Interviewer: The target is the Holliday junction resolvase RusA from Halanaerobium: MEKFGFVVAGRPVPAQRMTQKSKWTKRARKSLQYQRDIAWLWKKASKGKKLKGDLKLSCEFYFNDKRHGDLSNLVKAVEDGLQYANAFDNDKQIKRYGKTGIFFDDEPRVVIRIEEI

The starting nanobody, numbered sequentially along its chain, is: QVQLVESGGGLVQAEGSLRLSCLVSGDPNFPLLNGWYRQAPGKQREFVARIENGSTILYADSVRGRFTISKDNSKKTLYLQMGSLQPEDTAVYYCRLISLSEYWGQGTQVTVSS

A model of the two together, with the target as the first chain:
């Protein structure tokens, strides 16, 4: 049973809807960069492993103010980043969420755990 | 069990220098963020400096150019070199490590006299 965890520093950035026109916006570029940061840290934590079978994903999002995006879009950004890193073949493999939510702390970050179940 | 132990604080004259150390004992799972914070009497704890993702360094505006954060992974030690110290730098300085869990040291007092 494979189990991995890592932390992404900085204010969590939600997934954005990407159209031909919107992909060049500052907001869209920021969202894509955040997902690339997730992918890079996944590869360091996992040594590039691909998870197989059913998965449980946990995402603790920490903000230093009450101005934050929707939880569903924040989780989507993590899933998209992990998909980009080839952490799994298909996000249908994610069958369960563990500790996942919006929390408040003076160091904005996301704590990500993923494991085979 | 992870513990953080600060040392190197003390009394120093204005314009002087001090080097703080933070020894990490135990085995943090995936240390991502190492930082220094400080708390002056009657004030909130504030950010001083941090190293993110093992390479990105950030400083509070009030210390940029005077303080230098570094780490030695082989010694499991985080450092804060403090130069050009001023009385307003007087505070208890705390080491913080964020991995999958969060850890704080007990603090070390720095006092800068006029």

What is the site like?

Designer: It spans target strands carrying Gly5 to Ala9, Tyr62 and Arg109 to Arg113, a loop bearing Glu107, and a helix from Asp37 to Ala45. The starting nanobody has no reliable pose on the target. Every structure and change in binding here is predicted, not measured.

Interviewer: Is Leu32Val + Leu33Ile + Gly54Leu + Ile98Val likely to gain or lose affinity?

Designer: Likely to gain, making it the best design so far. A defined pose appears. In CDR1, Ile33 packs against the target's Val7, Ala9 and Arg109, while Val32 makes no lasting contact. Leu54 in CDR2 meets target Asp37, Trp40 and Leu41, and Val98 in CDR3 meets target Arg109. Leucine offers nonpolar surface that glycine lacks, though no single replacement can take the credit.

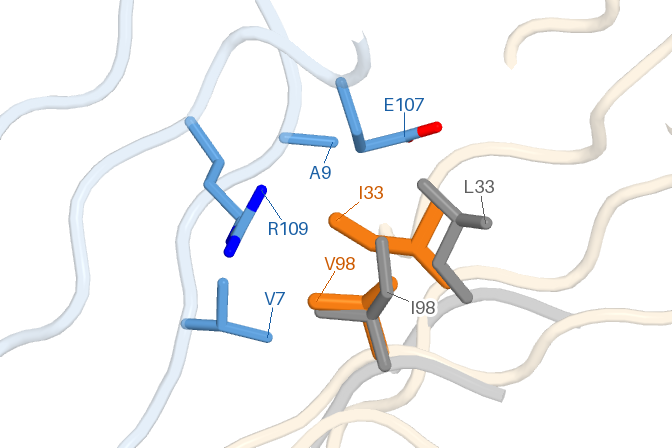
Leu33Ile and Ile98Val near target Val7, Ala9 and Arg109, with old side chains gray, new ones orange and target residues blue. Only one of the repeated predictions is pictured each time, with dashes for its possible hydrogen bonds; the discussion ignores those that don't recur across predictions.

Interviewer: Could Pro31Phe + Asn53Ala weaken the interaction?

Designer: Yes, it likely weakens it greatly, and no dependable pose remains. Pro31 rests on the target's Phe6 and Leu41, while Asn53 hydrogen-bonds to the backbone of target Val7 and Ala9. Alanine's side chain cannot make those bonds, which may matter in this setting.

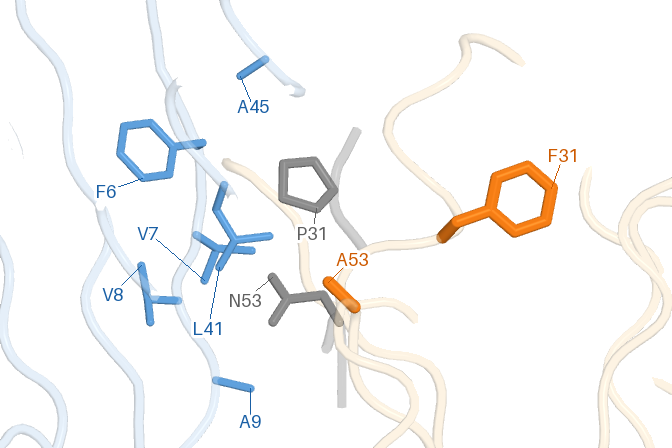
Pro31Phe and Asn53Ala overlaid on the earlier pose, near target Phe6, Val7, Ala9 and Leu41.

Interviewer: Is Asn53Ala + Leu100Ala + Ser101Arg a help, a hindrance, or neither?

Designer: A major predicted hindrance, with no settled pose. Besides removing Asn53's hydrogen bonds, it trims Leu100, which lies against the target's Gly5, Phe6 and Arg113. Ser101 has no stable contact to lose.

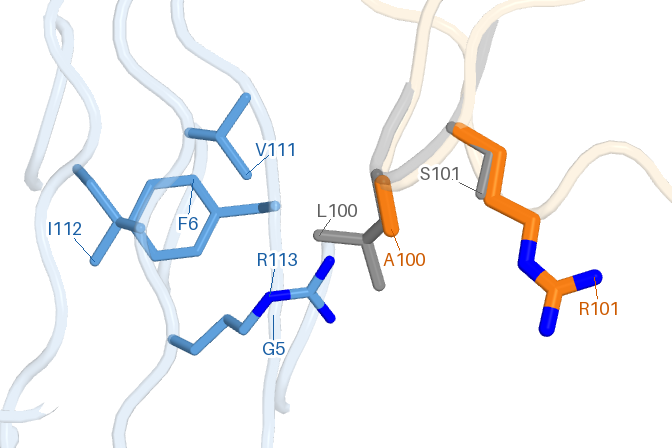
Leu100Ala and Ser101Arg overlaid on the earlier pose, near target Gly5, Phe6 and Arg113.

Interviewer: Which binds more tightly, Phe30Ile + Pro31Val + Leu100Arg or the best design so far?

Designer: The best design so far, by a wide predicted margin. The variant's placement becomes uncertain. It alters Phe30, which contacts target Lys44, and Pro31, which contacts target Phe6 and Leu41. It also puts a positive charge where Leu100 meets target Arg113, a possible repulsion.

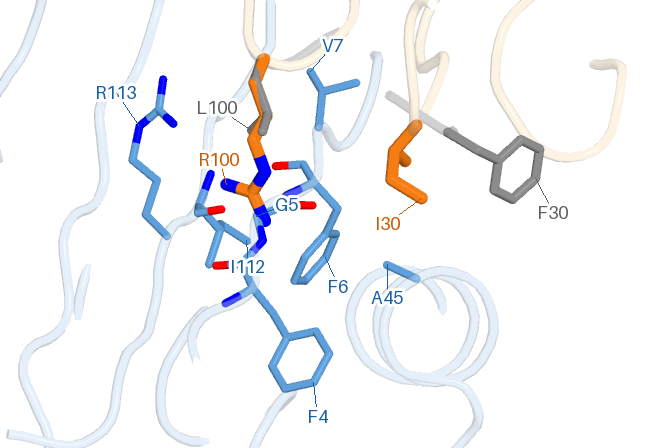
Leu100Arg and Phe30Ile overlaid on the earlier pose, near target Phe6, Ala45 and Arg113.

Interviewer: What does Asn53Ala + Leu100Ala do to target engagement?

Designer: Engagement is probably much weaker, again without a clear pose. So this pair fares badly even without Ser101Arg. Giving up hydrogen bonds in CDR2 and packing in CDR3 together may be more than this design tolerates.

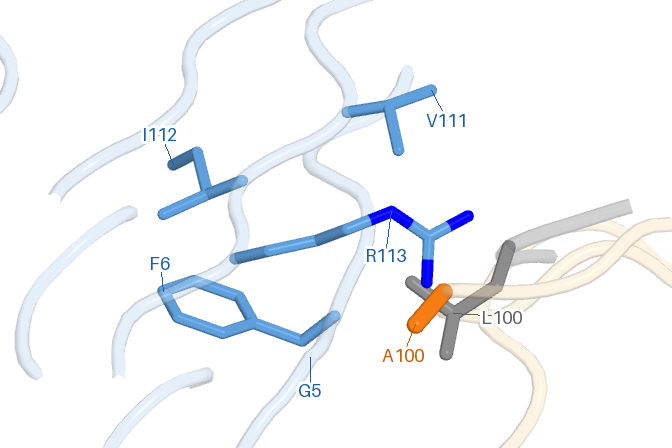
Leu100Ala beside target Gly5, Phe6 and Arg113.

Interviewer: Should Asn53Ala + Leu54Phe + Leu100Phe gain or lose affinity?

Designer: It is expected to lose a great deal, and the pose dissolves. The rings stay nonpolar but may fit poorly where Leu54 meets the target's helix and Leu100 its strands. Asn53 goes too, so the cause is unresolved.

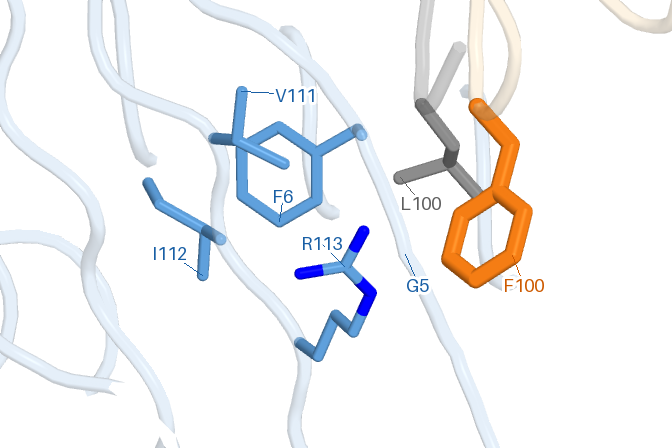
Leu100Phe beside target Gly5, Phe6 and Arg113.

Interviewer: Could Pro28Asn + Pro31Tyr weaken the interaction?

Designer: Unlikely; it should strengthen it greatly, and it becomes the best design so far. Tyr31 packs on the target's Leu41 and Lys44, where proline touched Phe6 and Leu41. Position 28 makes no regular contact either way. Binder Glu102 no longer sits near the like-charged target Asp105, though binder Arg96 loses its salt bridge to that aspartate and Phe30 leaves target Lys44. Removing two prolines may let CDR1 settle differently.

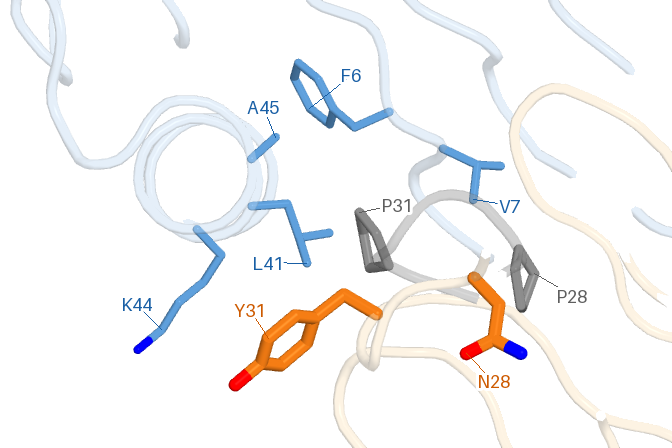
Pro31Tyr and Pro28Asn with target Phe6, Leu41 and Lys44.

Interviewer: What is your verdict on Ile33Tyr + Arg50His + Asn53Val + Leu100Ser?

Designer: A severe hindrance in the prediction, leaving no trustworthy pose. Histidine is a poor substitute in Arg50's salt bridge with target Glu107, and valine lacks Asn53's hydrogen-bonding amide. Tyrosine may crowd Ile33's place against target Ala9 and Arg109, while serine removes much of Leu100's nonpolar surface.

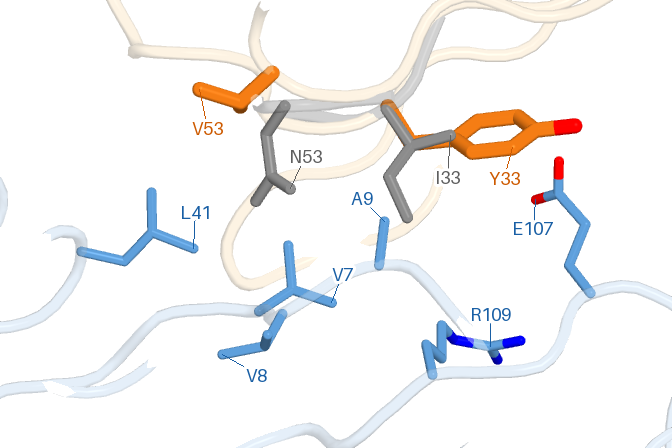
Asn53Val and Ile33Tyr overlaid on the earlier pose, near target Val7, Ala9 and Arg109.

Interviewer: Which binds more tightly, Tyr31Phe + Ser99Asp + Leu100Ala or the best design so far?

Designer: The variant is predicted to, and it takes over. Ser99 only grazed the target, whereas Asp99 forms a backbone-to-backbone hydrogen bond with target Val7. Ala100 gives up target Phe6 but keeps Gly5 and Arg113, including the backbone bond to Arg113, so leucine is dispensable here. Phe31 loses tyrosine's helix contacts, while binder Phe30 picks up target Lys44 and Ala45. Elsewhere, Asn53's bond to target Val7 and Arg96's salt bridge to target Asp106 disappear.

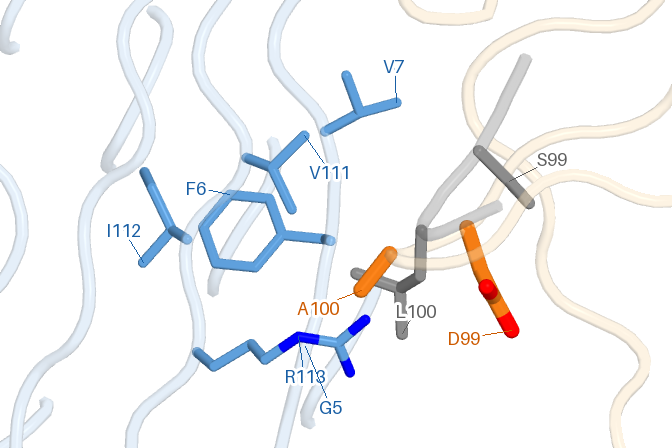
Leu100Ala and Ser99Asp near target Gly5, Val7 and Arg113.

Interviewer: Predict the consequence of Arg50Trp + Leu54Tyr + Val98Glu + Ala100Pro.

Designer: Probably far weaker engagement, with no firm pose. Glutamate brings charge to where Val98 packs on target Val7, and proline removes Ala100's backbone NH. Large rings replace Leu54, which lies against target Trp40, Leu41 and Lys44, and Arg50, which only brushes target Glu107. Any of these could contribute.

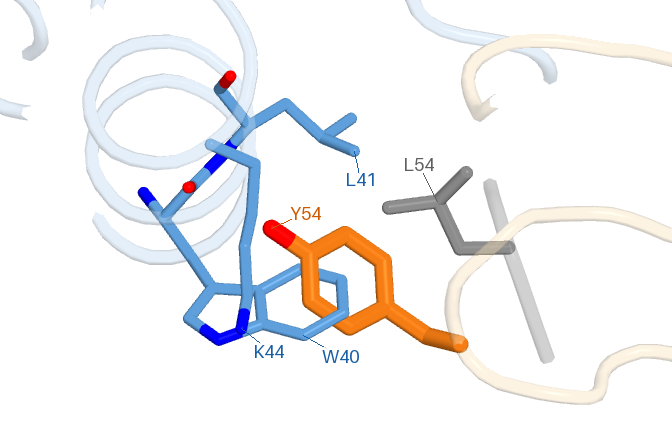
Leu54Tyr overlaid on the earlier pose, near target Trp40, Leu41 and Lys44.

Interviewer: Is Asn53Ala + Ser101Arg likely to gain or lose affinity?

Designer: Likely to lose heavily, and the model cannot place it reliably. Asn53's hydrogen bond to the backbone of target Ala9 goes. Ser101 skims target Arg113, so arginine there might be repelled. The two effects cannot be separated.

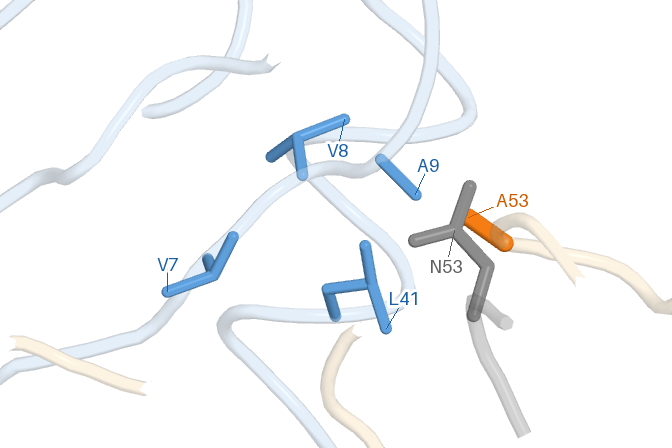
Asn53Ala beside target Val7, Ala9 and Leu41.

Interviewer: Could Asn34Leu + Asn53Ala + Ser55Gly + Glu102Thr weaken the interaction?

Designer: Unlikely; it should strengthen it, giving a new best design so far. Ala53 loses target Ala9 but still packs on Leu41, and the other three positions have no persistent contact before or after. The pose shifts: binder Asn29 bonds to the backbone of target Gly5, and Phe31 packs on target Phe6 and pairs backbones with Val7, while Phe30 leaves the helix. Those bonds may compensate for Asn53, whose value seems to depend on context. The contacts don't reveal what causes the shift.

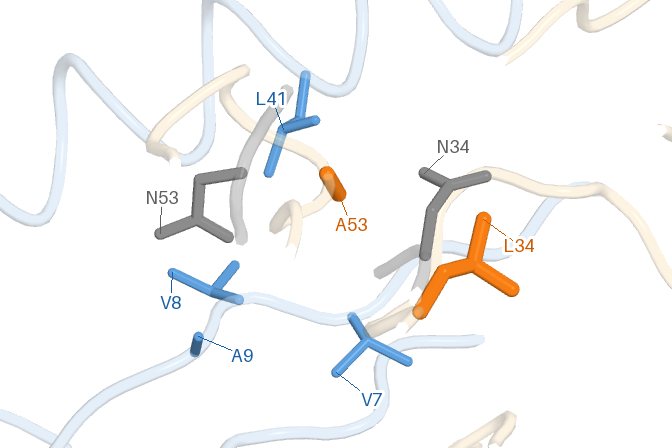
Asn53Ala and Asn34Leu with target Val7, Ala9 and Leu41.

Interviewer: Is Glu52Asp + Thr56Ile + Leu58Arg a help, a hindrance, or neither?

Designer: Neither, really, as modelled, so it is not carried forward. Asp52 touches target Ala9 as glutamate does, and positions 56 and 58 form no lasting contacts. Binder Ala100 loses a backbone bond to target Arg109 without evident cost.

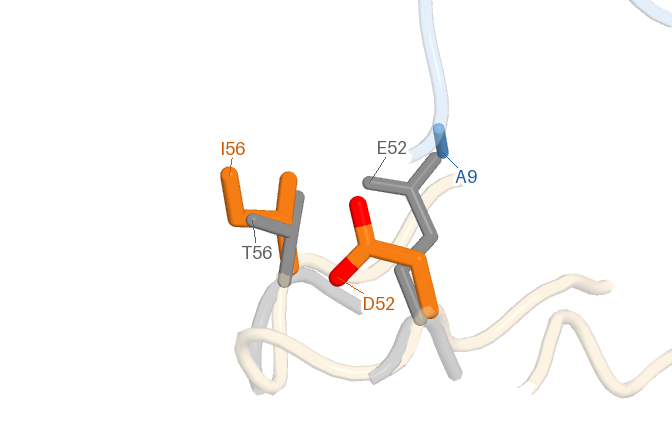
Glu52Asp and Thr56Ile with target Ala9.

Interviewer: Compare Ile33Trp + Arg50Leu + Leu54Trp + Arg96Lys with the best design so far.

Designer: The best design so far is predicted to bind far more tightly; the variant finds no convincing pose. Arg50 and Arg96 both form salt bridges with target Glu107. Leucine cannot, and lysine keeps the charge with different geometry. Tryptophans may also be too bulky for Ile33's place on the target strands and Leu54's on the helix.

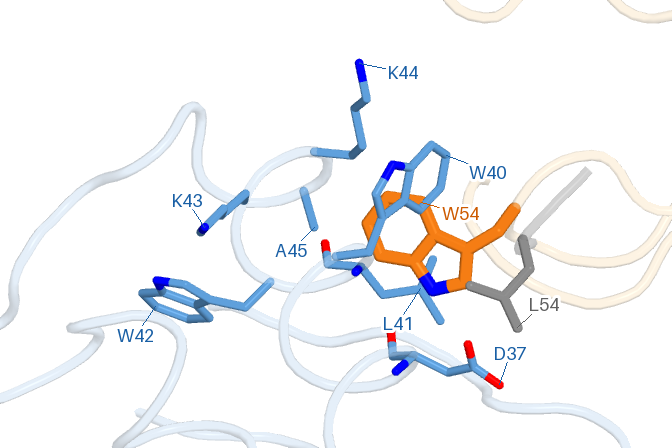
Leu54Trp overlaid on the earlier pose, near target Asp37, Trp40 and Leu41.

Interviewer: What does Asn29Gly + Val32Ala + Ile33Ala + Arg50Trp do to engagement?

Designer: It probably weakens it sharply, and the pose is lost. Glycine lacks the side chain that bonds to target Gly5, the alanines reduce nonpolar cover over target Val7, and tryptophan cannot keep the salt bridge to target Glu107.

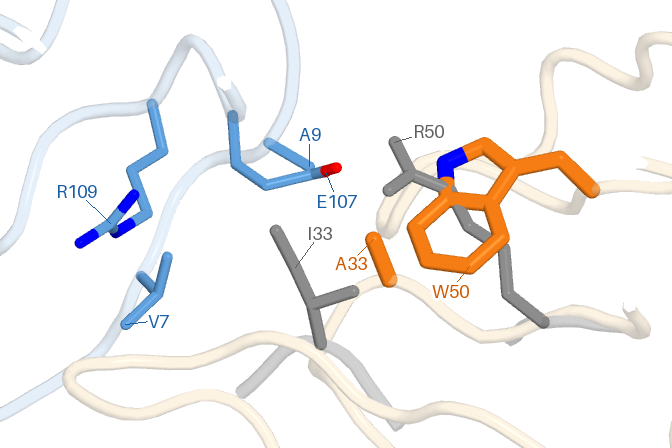
Ile33Ala and Arg50Trp near target Val7, Ala9, Glu107 and Arg109.

Interviewer: Is Phe31Tyr + Asp99Gly + Ala100Pro likely to gain or lose affinity?

Designer: Likely to lose a lot, although a pose survives. Tyr31 sits against the target's Trp40 and Lys44, giving up Phe6, Ala45 and the Val7 backbone bond. Gly99 loses the salt bridge to target Arg113 and the bond to Arg109. Pro100 exchanges bonds to target Tyr62 and Arg109 for one to Arg113, and packs on Gly5 and Phe6. Tyr31 belonged to an earlier gain, so tyrosine is unlikely to be harmful in every setting.

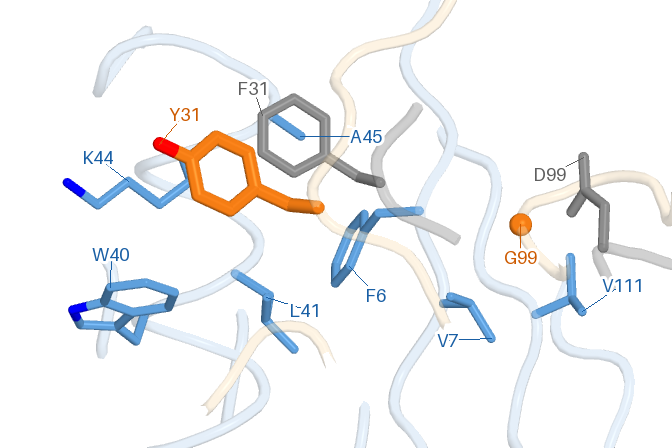
Phe31Tyr and Asp99Gly near target Val7, Trp40, Lys44 and Val111.

Interviewer: Which design comes out best overall?

Designer: The variant that added Asn34Leu + Asn53Ala + Ser55Gly + Glu102Thr, which has a confident modelled interface and is predicted to bind far better than the start: QVQLVESGGGLVQAEGSLRLSCLVSGDNNFFVILGWYRQAPGKQREFVARIEALGTILYADSVRGRFTISKDNSKKTLYLQMGSLQPEDTAVYYCRLVDASTYWGQGTQVTVSS

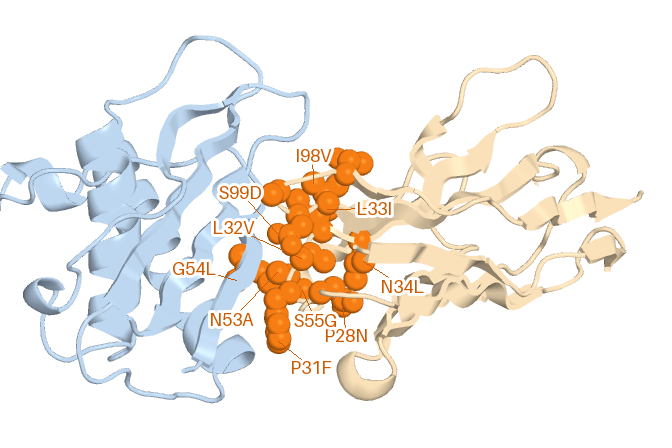
The final complex, with the target pale blue, the binder pale orange and side chains that differ from the start as orange spheres.

Interviewer: What does this target want from a binder?

Designer: The predictions favor nonpolar packing across its strand and helix: an aromatic residue at binder position 31, Val32 and Ile33 over target Val7, Leu54 against target Trp40 and Leu41, and Val98 against target Arg109. They favor hydrogen bonds to the target's strand backbone, here from Asn29 and Phe31. They also favor complementary charges, with binder Arg50 and Arg96 facing target Glu107 and Asp99 facing target Arg113. Alanine at binder positions 53 and 100 suits only some combinations.

The changes to avoid are large rings at binder positions 33, 50 and 54, arginine at 100 or 101, and proline at 100. Each appears only alongside other replacements, so these cautions remain inferences.